Scientist: The target is an N-acetyltransferase domain-containing protein from Actinomycetes: MTAMPAGCSRYVRLSPDEFRARLPEALDIYVRAMRYPAGTAEQRAPMWLTHALREGWRCMAALDADDVLLGVAYGYRGRAGQWWHEQVRHGLSRRAGAAEADRWLSDYFELTEIHVRPENQGHQIGEDLLRSLLEGVPNANVLLSTPEGTSRAWKLYRRTGFVDVLRDYHFAGDPRPFAILGRPLPLDPR

The starting design is a 66-residue minibinder: MSKKEFKKKLKLLQKLMKKVMKGELDEKEKKELEKLFDEFKNSSGEIFKELGFSPKDFFFFFFFFR

How does it sit?

Colleague: All the structures and binding outcomes here are computed, not measured. The binder's first helix lays Met17, Val20 and Met21 against the target's Ala45, Pro46 and Leu49. Its second helix covers target Met47, Thr50 and Leu53, forms salt bridges through Glu34 and Asp38, and reaches target Trp83. A phenylalanine-rich tail follows, ending in Arg66, which lodges among target aromatics including Trp83 and Phe171.

Scientist: Does the binder bind better with Phe63Pro?

Colleague: No, it is predicted to bind far worse. Phe63, in the tail, only grazes target Arg44, yet the mutant has no reliable pose. So slight a contact doesn't explain the loss.

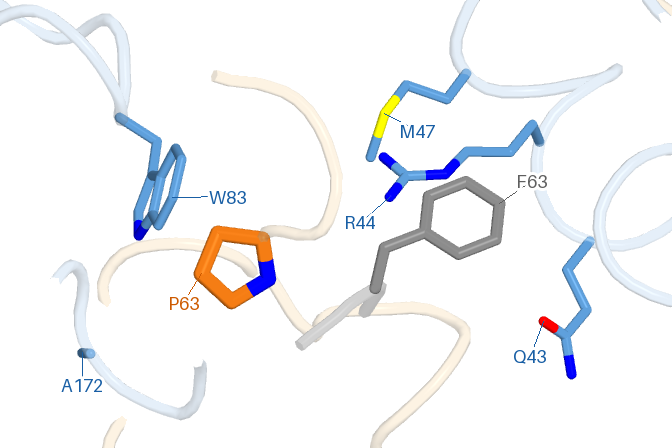
Phe63Pro overlaid on the parent's pose near target Arg44 and Met47, with the old side chain gray, the new one orange and target residues blue. Each close-up shows one of several predicted models, with close polar atoms joined by dashes; a bond that most other predictions lack is treated as absent in the text.

Scientist: Is Phe65Leu an improvement on the parent sequence?

Colleague: No, a large predicted step backward. This tail residue merely brushes target Arg44, Asp174 and Arg176, but with leucine there is no dependable placement. Again the contacts offer little explanation.

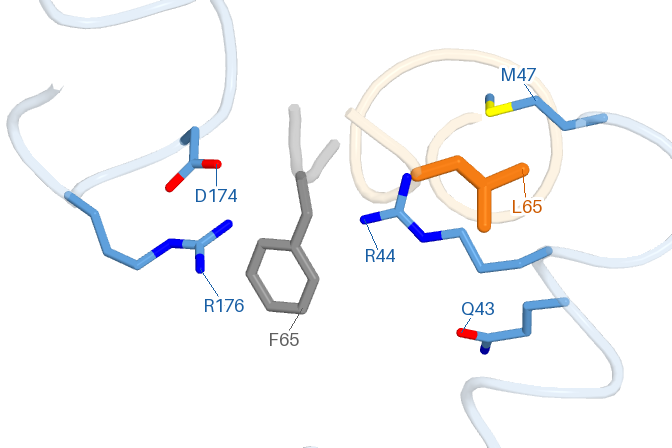
Phe65Leu overlaid on the parent's pose, near target Arg44, Asp174 and Arg176.

Scientist: Does Val20Met, in the first helix, give better affinity?

Colleague: No, predicted affinity is about equal. Valine rests on target Leu49, and the longer methionine also reaches Pro46 and Thr50. Binder Leu33 loses its contact with Thr50, however, so the packing may just be redistributed.

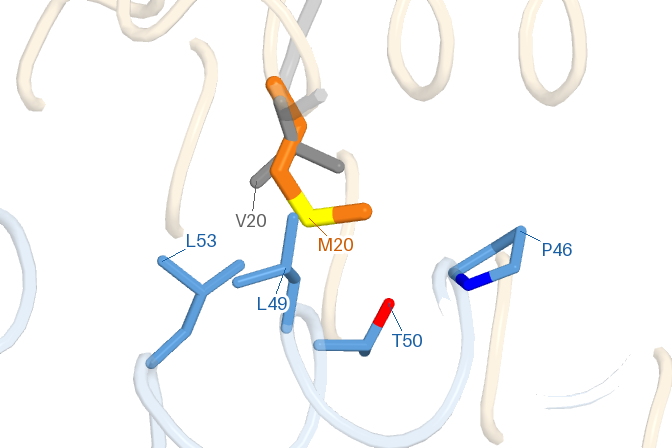
Val20Met beside target Pro46, Leu49 and Thr50.

Scientist: Would Asn42Ile strengthen or weaken binding?

Colleague: Neither; predicted binding stays about the same. This second-helix asparagine hydrogen-bonds to the backbone of target Gly81 and touches Trp83. Isoleucine can't make that bond but lies against both residues, which may compensate.

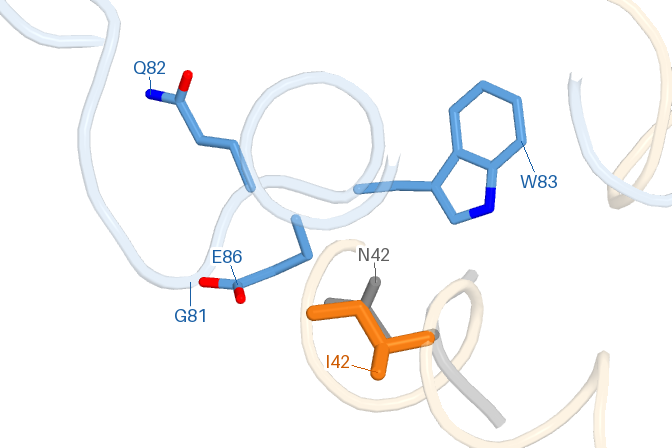
Asn42Ile beside target Gly81 and Trp83.

Scientist: How would Gly23Thr/Glu34Leu/Asp38Ala change engagement with the target?

Colleague: It greatly weakens predicted engagement, leaving no convincing pose. Gly23, in the loop between the helices, hardly meets target Arg20. Glu34 pairs with target Arg54 and Arg79, and Asp38 with Arg54. Removing both negative charges from this positive patch is a plausible cause, though the mutations aren't separated.

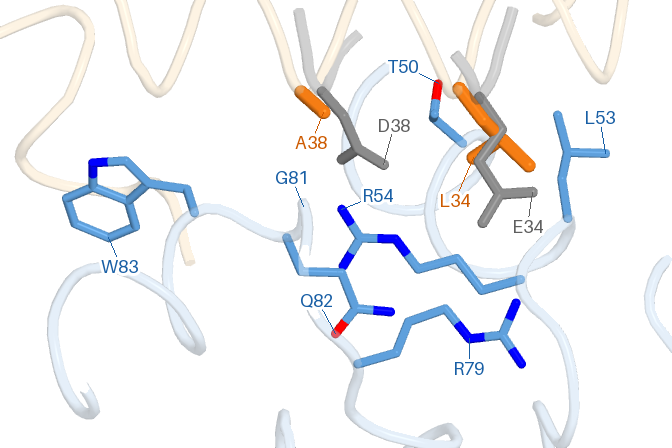
Glu34Leu and Asp38Ala near target Arg54, Arg79 and Gly81.

Scientist: Does it bind better with Met21Tyr?

Colleague: No, far worse in the prediction, with no trustworthy pose. Met21 fits against Ala45 and Pro46 on a target helix. A flexible methionine can mold itself to that surface, whereas a broad, rigid ring may not fit.

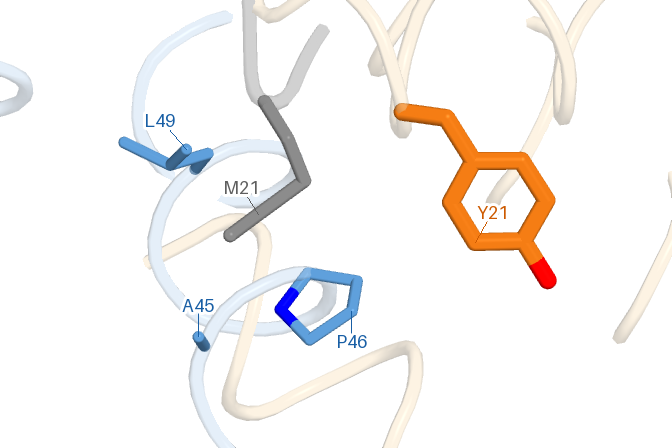
Met21Tyr overlaid on the parent's pose, by target Ala45 and Pro46.

Scientist: Does Phe37Leu improve on the parent sequence?

Colleague: No, it is a major predicted setback, and the binder can't be placed with confidence. Phe37 presses from the second helix onto target Met47 and Thr50. Leucine is hydrophobic too, but perhaps lacks the ring's reach and flat face.

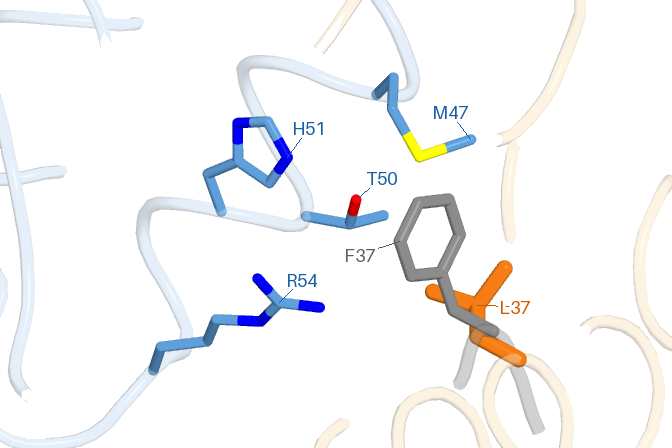
Phe37Leu by target Met47 and Thr50.

Scientist: Does Phe37Tyr give better affinity?

Colleague: No, about equal predicted affinity. Tyrosine keeps the contacts with target Met47 and Thr50, and also touches and hydrogen-bonds to His51. That suggests the ring is what matters, with the extra bond bringing no clear gain. The starting design remains the parent sequence.

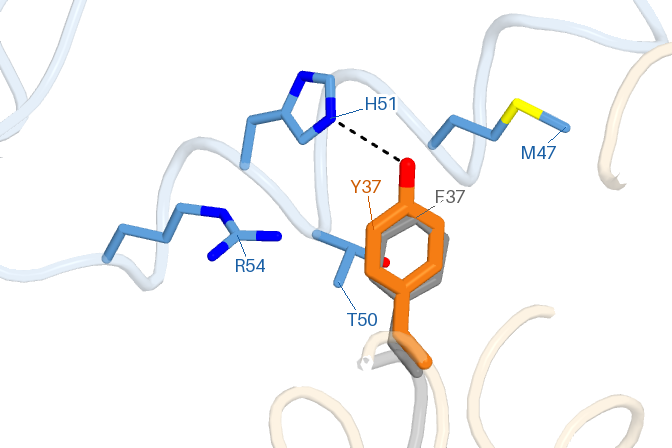
Phe37Tyr with target Met47, Thr50 and His51.

Scientist: Is Lys41Gln/Pro55Lys/Phe63Pro expected to strengthen or weaken binding?

Colleague: It is predicted to strengthen it, and becomes the parent sequence. Gln41 leans on target Trp83 as lysine did, and loop position 55 has no lasting target contact either way. Pro63 now sits against target Met47 and Trp83, while binder Phe59 gains Thr40 and Arg44. Binder Arg66 gives up its hydrogen bonds to target Arg44 and Ser145 and its contact with Phe171, so the tail seems to rearrange. Phe63Pro alone fared badly, so its effect apparently depends on the accompanying mutations, and none can take sole credit.

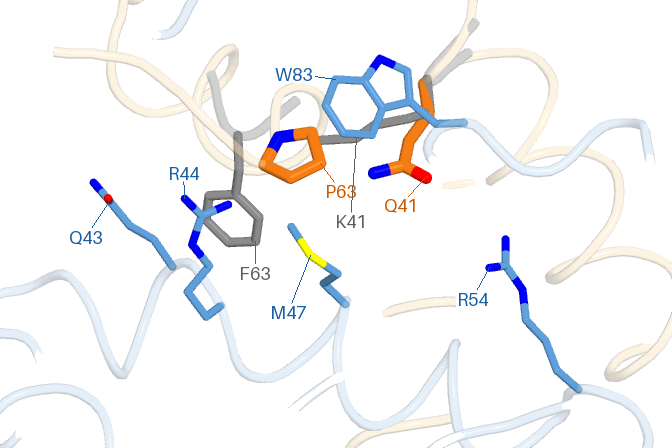
Phe63Pro and Lys41Gln near target Arg44, Met47 and Trp83.

Scientist: What does Gly23Arg/Gln41Asp/Phe64Leu do to engagement?

Colleague: It sharply weakens predicted engagement. Arg23 makes a salt bridge to target Asp17 but also sits near the like-charged Arg20. Asp41 still touches target Trp83. Leu64 only skims target Asp174, where phenylalanine packed, and binder Phe59 loses Thr40 and Arg44. Charge repulsion or a looser tail could contribute, but the blame can't be assigned.

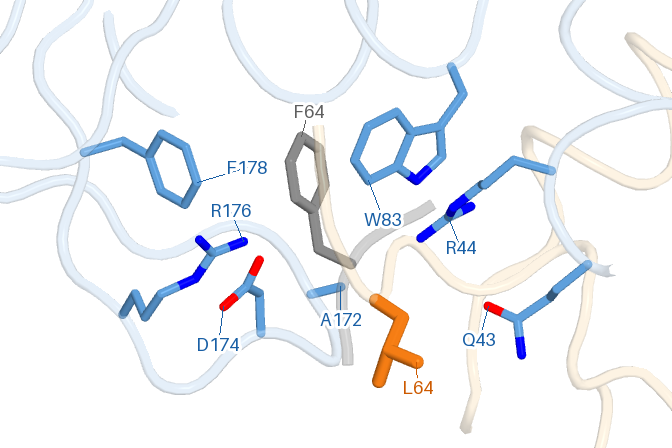
Phe64Leu near target Arg44, Asp174 and Arg176.

Scientist: Does the binder do better with Arg66Met?

Colleague: No, predicted binding is about the same. In this parent sequence, the terminal arginine has no persistent partner. Methionine finds target Tyr36, and binder Phe64 picks up Trp84, without evident benefit.

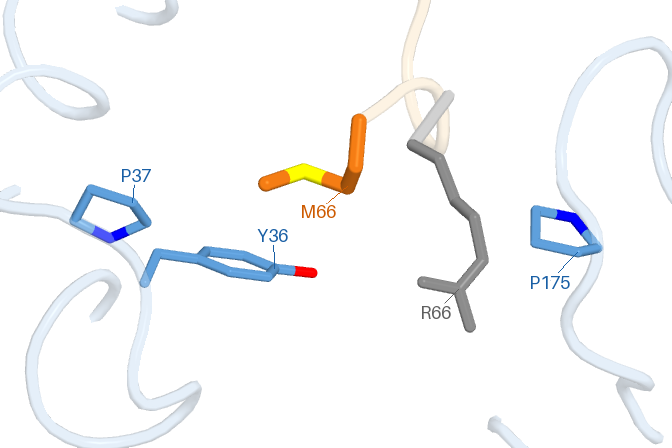
Arg66Met near target Tyr36 and Pro37.

Scientist: Is Phe64Trp an improvement?

Colleague: No, the two are predicted to be roughly equal. The larger ring lies on target Trp83 instead of Asp174, while binder Phe59 loses target Thr40 and Arg44. The tail appears to exchange one set of contacts for another.

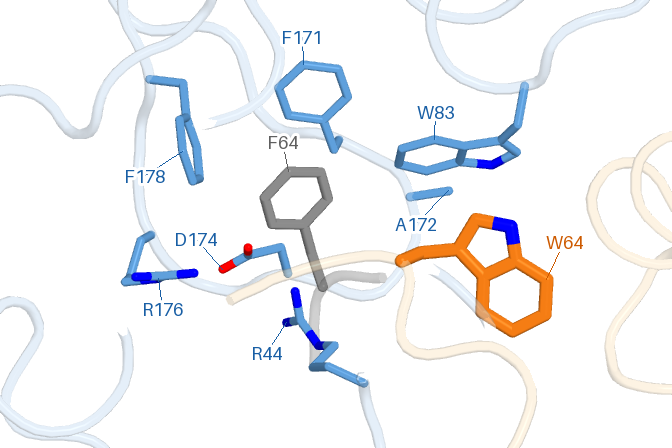
Phe64Trp near target Trp83 and Asp174.

Scientist: Does Pro63Glu raise affinity over the parent sequence?

Colleague: No, computed affinity is about equal. Glutamate gives up proline's packing against target Met47 and Trp83 without finding a stable partner, and binder Phe59 again loses Thr40 and Arg44. Those contacts therefore seem dispensable here.

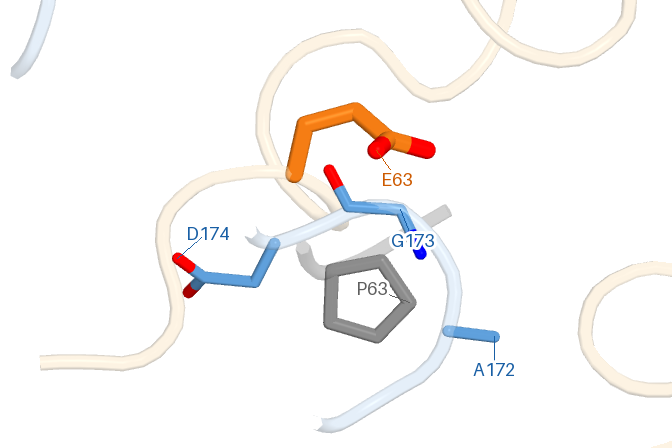
Pro63Glu near target Gly173 and Asp174, with the old binder overlaid on the new pose.

Scientist: Would Phe37Gln/Gln41Pro/Phe65Tyr strengthen or weaken binding?

Colleague: It is predicted to weaken it greatly. Gln37 still touches target Met47 and Thr50 and hydrogen-bonds to Thr50, Pro41 stays on Trp83, and Tyr65 gains packing on Trp83, Phe171 and Asp174. But binder Leu33 leaves target Leu53, and binder Asn42 loses its bond to Gly81. Losing the ring at 37 could matter, as could proline, which lacks the backbone hydrogen a helix needs. Neither is isolated.

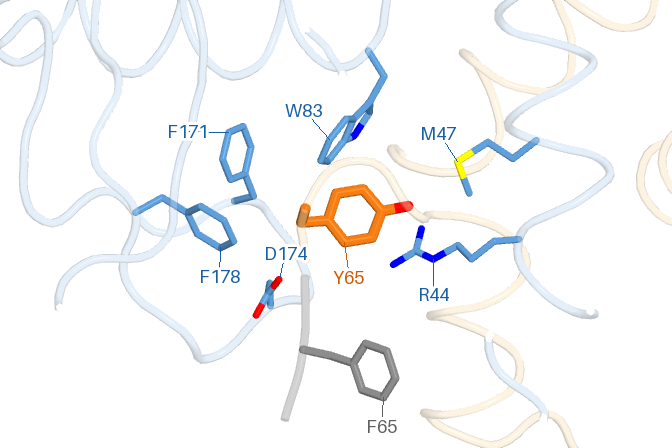
Phe65Tyr near target Trp83, Phe171 and Asp174, with the old binder overlaid on the new pose.

Scientist: How does Glu34Arg/Phe59Gln/Phe65Ala affect engagement?

Colleague: It leaves predicted engagement about unchanged. Position 34 gives up its salt bridge to target Arg79 and its contact with Arg54, and the arginine hydrogen-bonds to the backbone of Leu53 instead. Gln59 keeps target Gln43 but not Thr40 or Arg44. Little Ala65 tucks against target Phe171 and Phe178, and binder Arg66 gains hydrogen bonds to Ser145 and Arg176. So Glu34 is replaceable in this combination, where Asp38 remains.

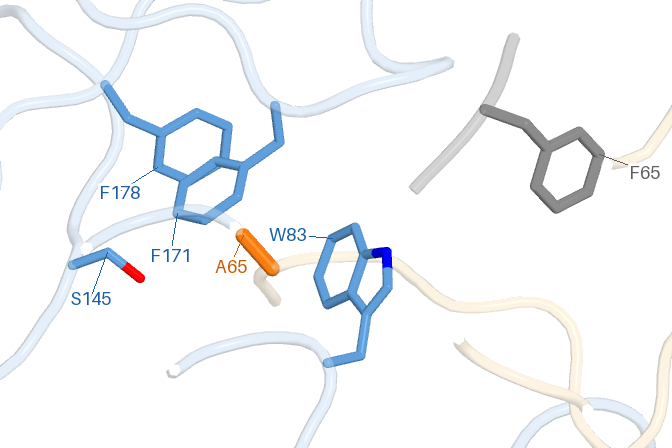
Phe65Ala near target Phe171 and Phe178, with the old binder overlaid on the new pose.

Scientist: Does it bind better with Phe60Leu?

Colleague: No, about the same by prediction. Phe60, in the tail, lies on target Pro46, whereas leucine just grazes Gln43. Binder Phe59 also loses target Thr40 and Arg44. Evidently this ring contributes little that can't be spared.

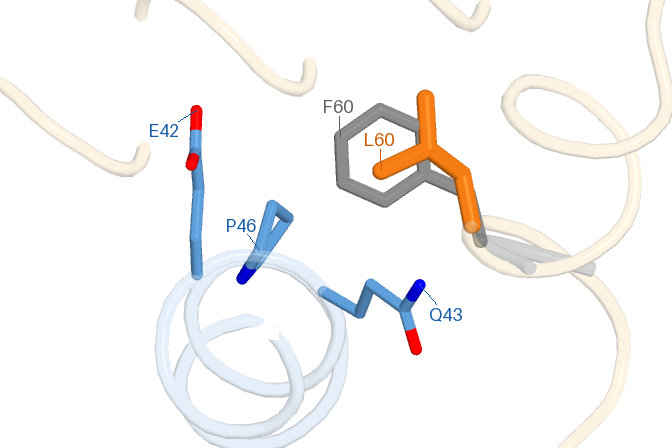
Phe60Leu near target Gln43 and Pro46.

Scientist: Is Phe60Pro an improvement on the parent sequence?

Colleague: Yes, a predicted improvement, and it is carried forward. The pose shifts: Pro60 leaves target Pro46 to rest on Gln43, and its backbone hydrogen-bonds to Arg44. Binder Phe59 moves from target Thr40, Gln43 and Arg44 to Met47, while binder Phe61 gains Trp83 and Phe62 gains Asp174. Since leucine gave no gain, removing the ring seems insufficient. Proline's restricted backbone may set the tail in a more favorable path.

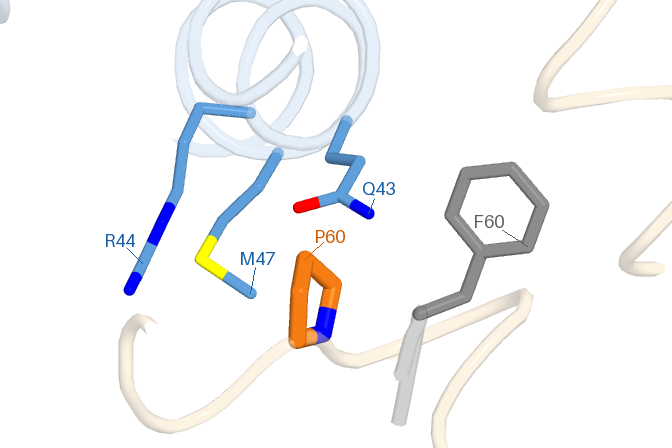
Phe60Pro near target Gln43, Arg44 and Met47, with the old binder overlaid on the new pose.

Scientist: Which design comes out best overall?

Colleague: The one carrying Lys41Gln/Pro55Lys/Phe60Pro/Phe63Pro: MSKKEFKKKLKLLQKLMKKVMKGELDEKEKKELEKLFDEFQNSSGEIFKELGFSKKDFFPFFPFFR

It is predicted to bind better than the start, and its modelled interface is confident. The helices keep most of their original contacts, and Pro63 now lies against target Tyr36.

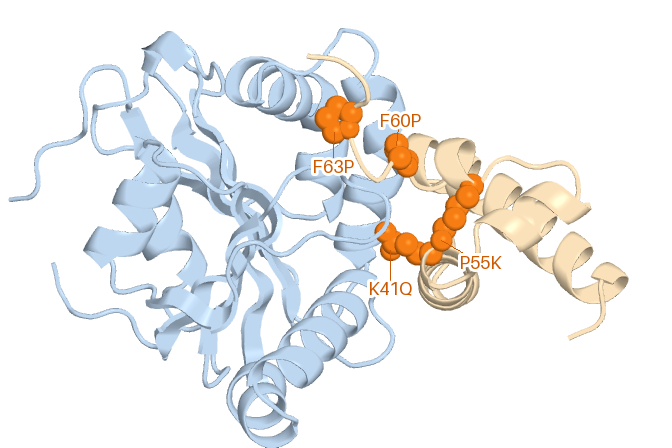
The final complex, with the target pale blue, the binder pale orange and side chains that differ from the start as orange spheres.

Scientist: So what does this target want from a binder?

Colleague: The predictions favor hydrophobic side chains at binder positions 17, 20, 21 and 33, covering the target helix from Ala45 to Leu53. Position 20 accepts valine or methionine, while 21 prefers methionine to tyrosine. Position 37 wants an aromatic ring, phenylalanine or tyrosine, over target Met47 and Thr50. An acidic residue facing target Arg54 looks worth keeping, with Asp38 retained even when Glu34 proves replaceable. Near target Gly81 and Trp83, position 42 takes asparagine or isoleucine.

In the tail, they favor proline at 60, in a design that also has Gln41, Lys55 and Pro63, with phenylalanines 59, 61 and 62 meeting target Met47, Trp83 and Asp174. They argue against leucine at 37, tyrosine at 21, and Phe63Pro or Phe65Leu alone in the starting design. Removing both acids, putting arginine at 23 or putting proline in the second helix is also suspect, though each appears only alongside other mutations. Tail mutations need judging in context, because extra contacts alone often bring no predicted gain.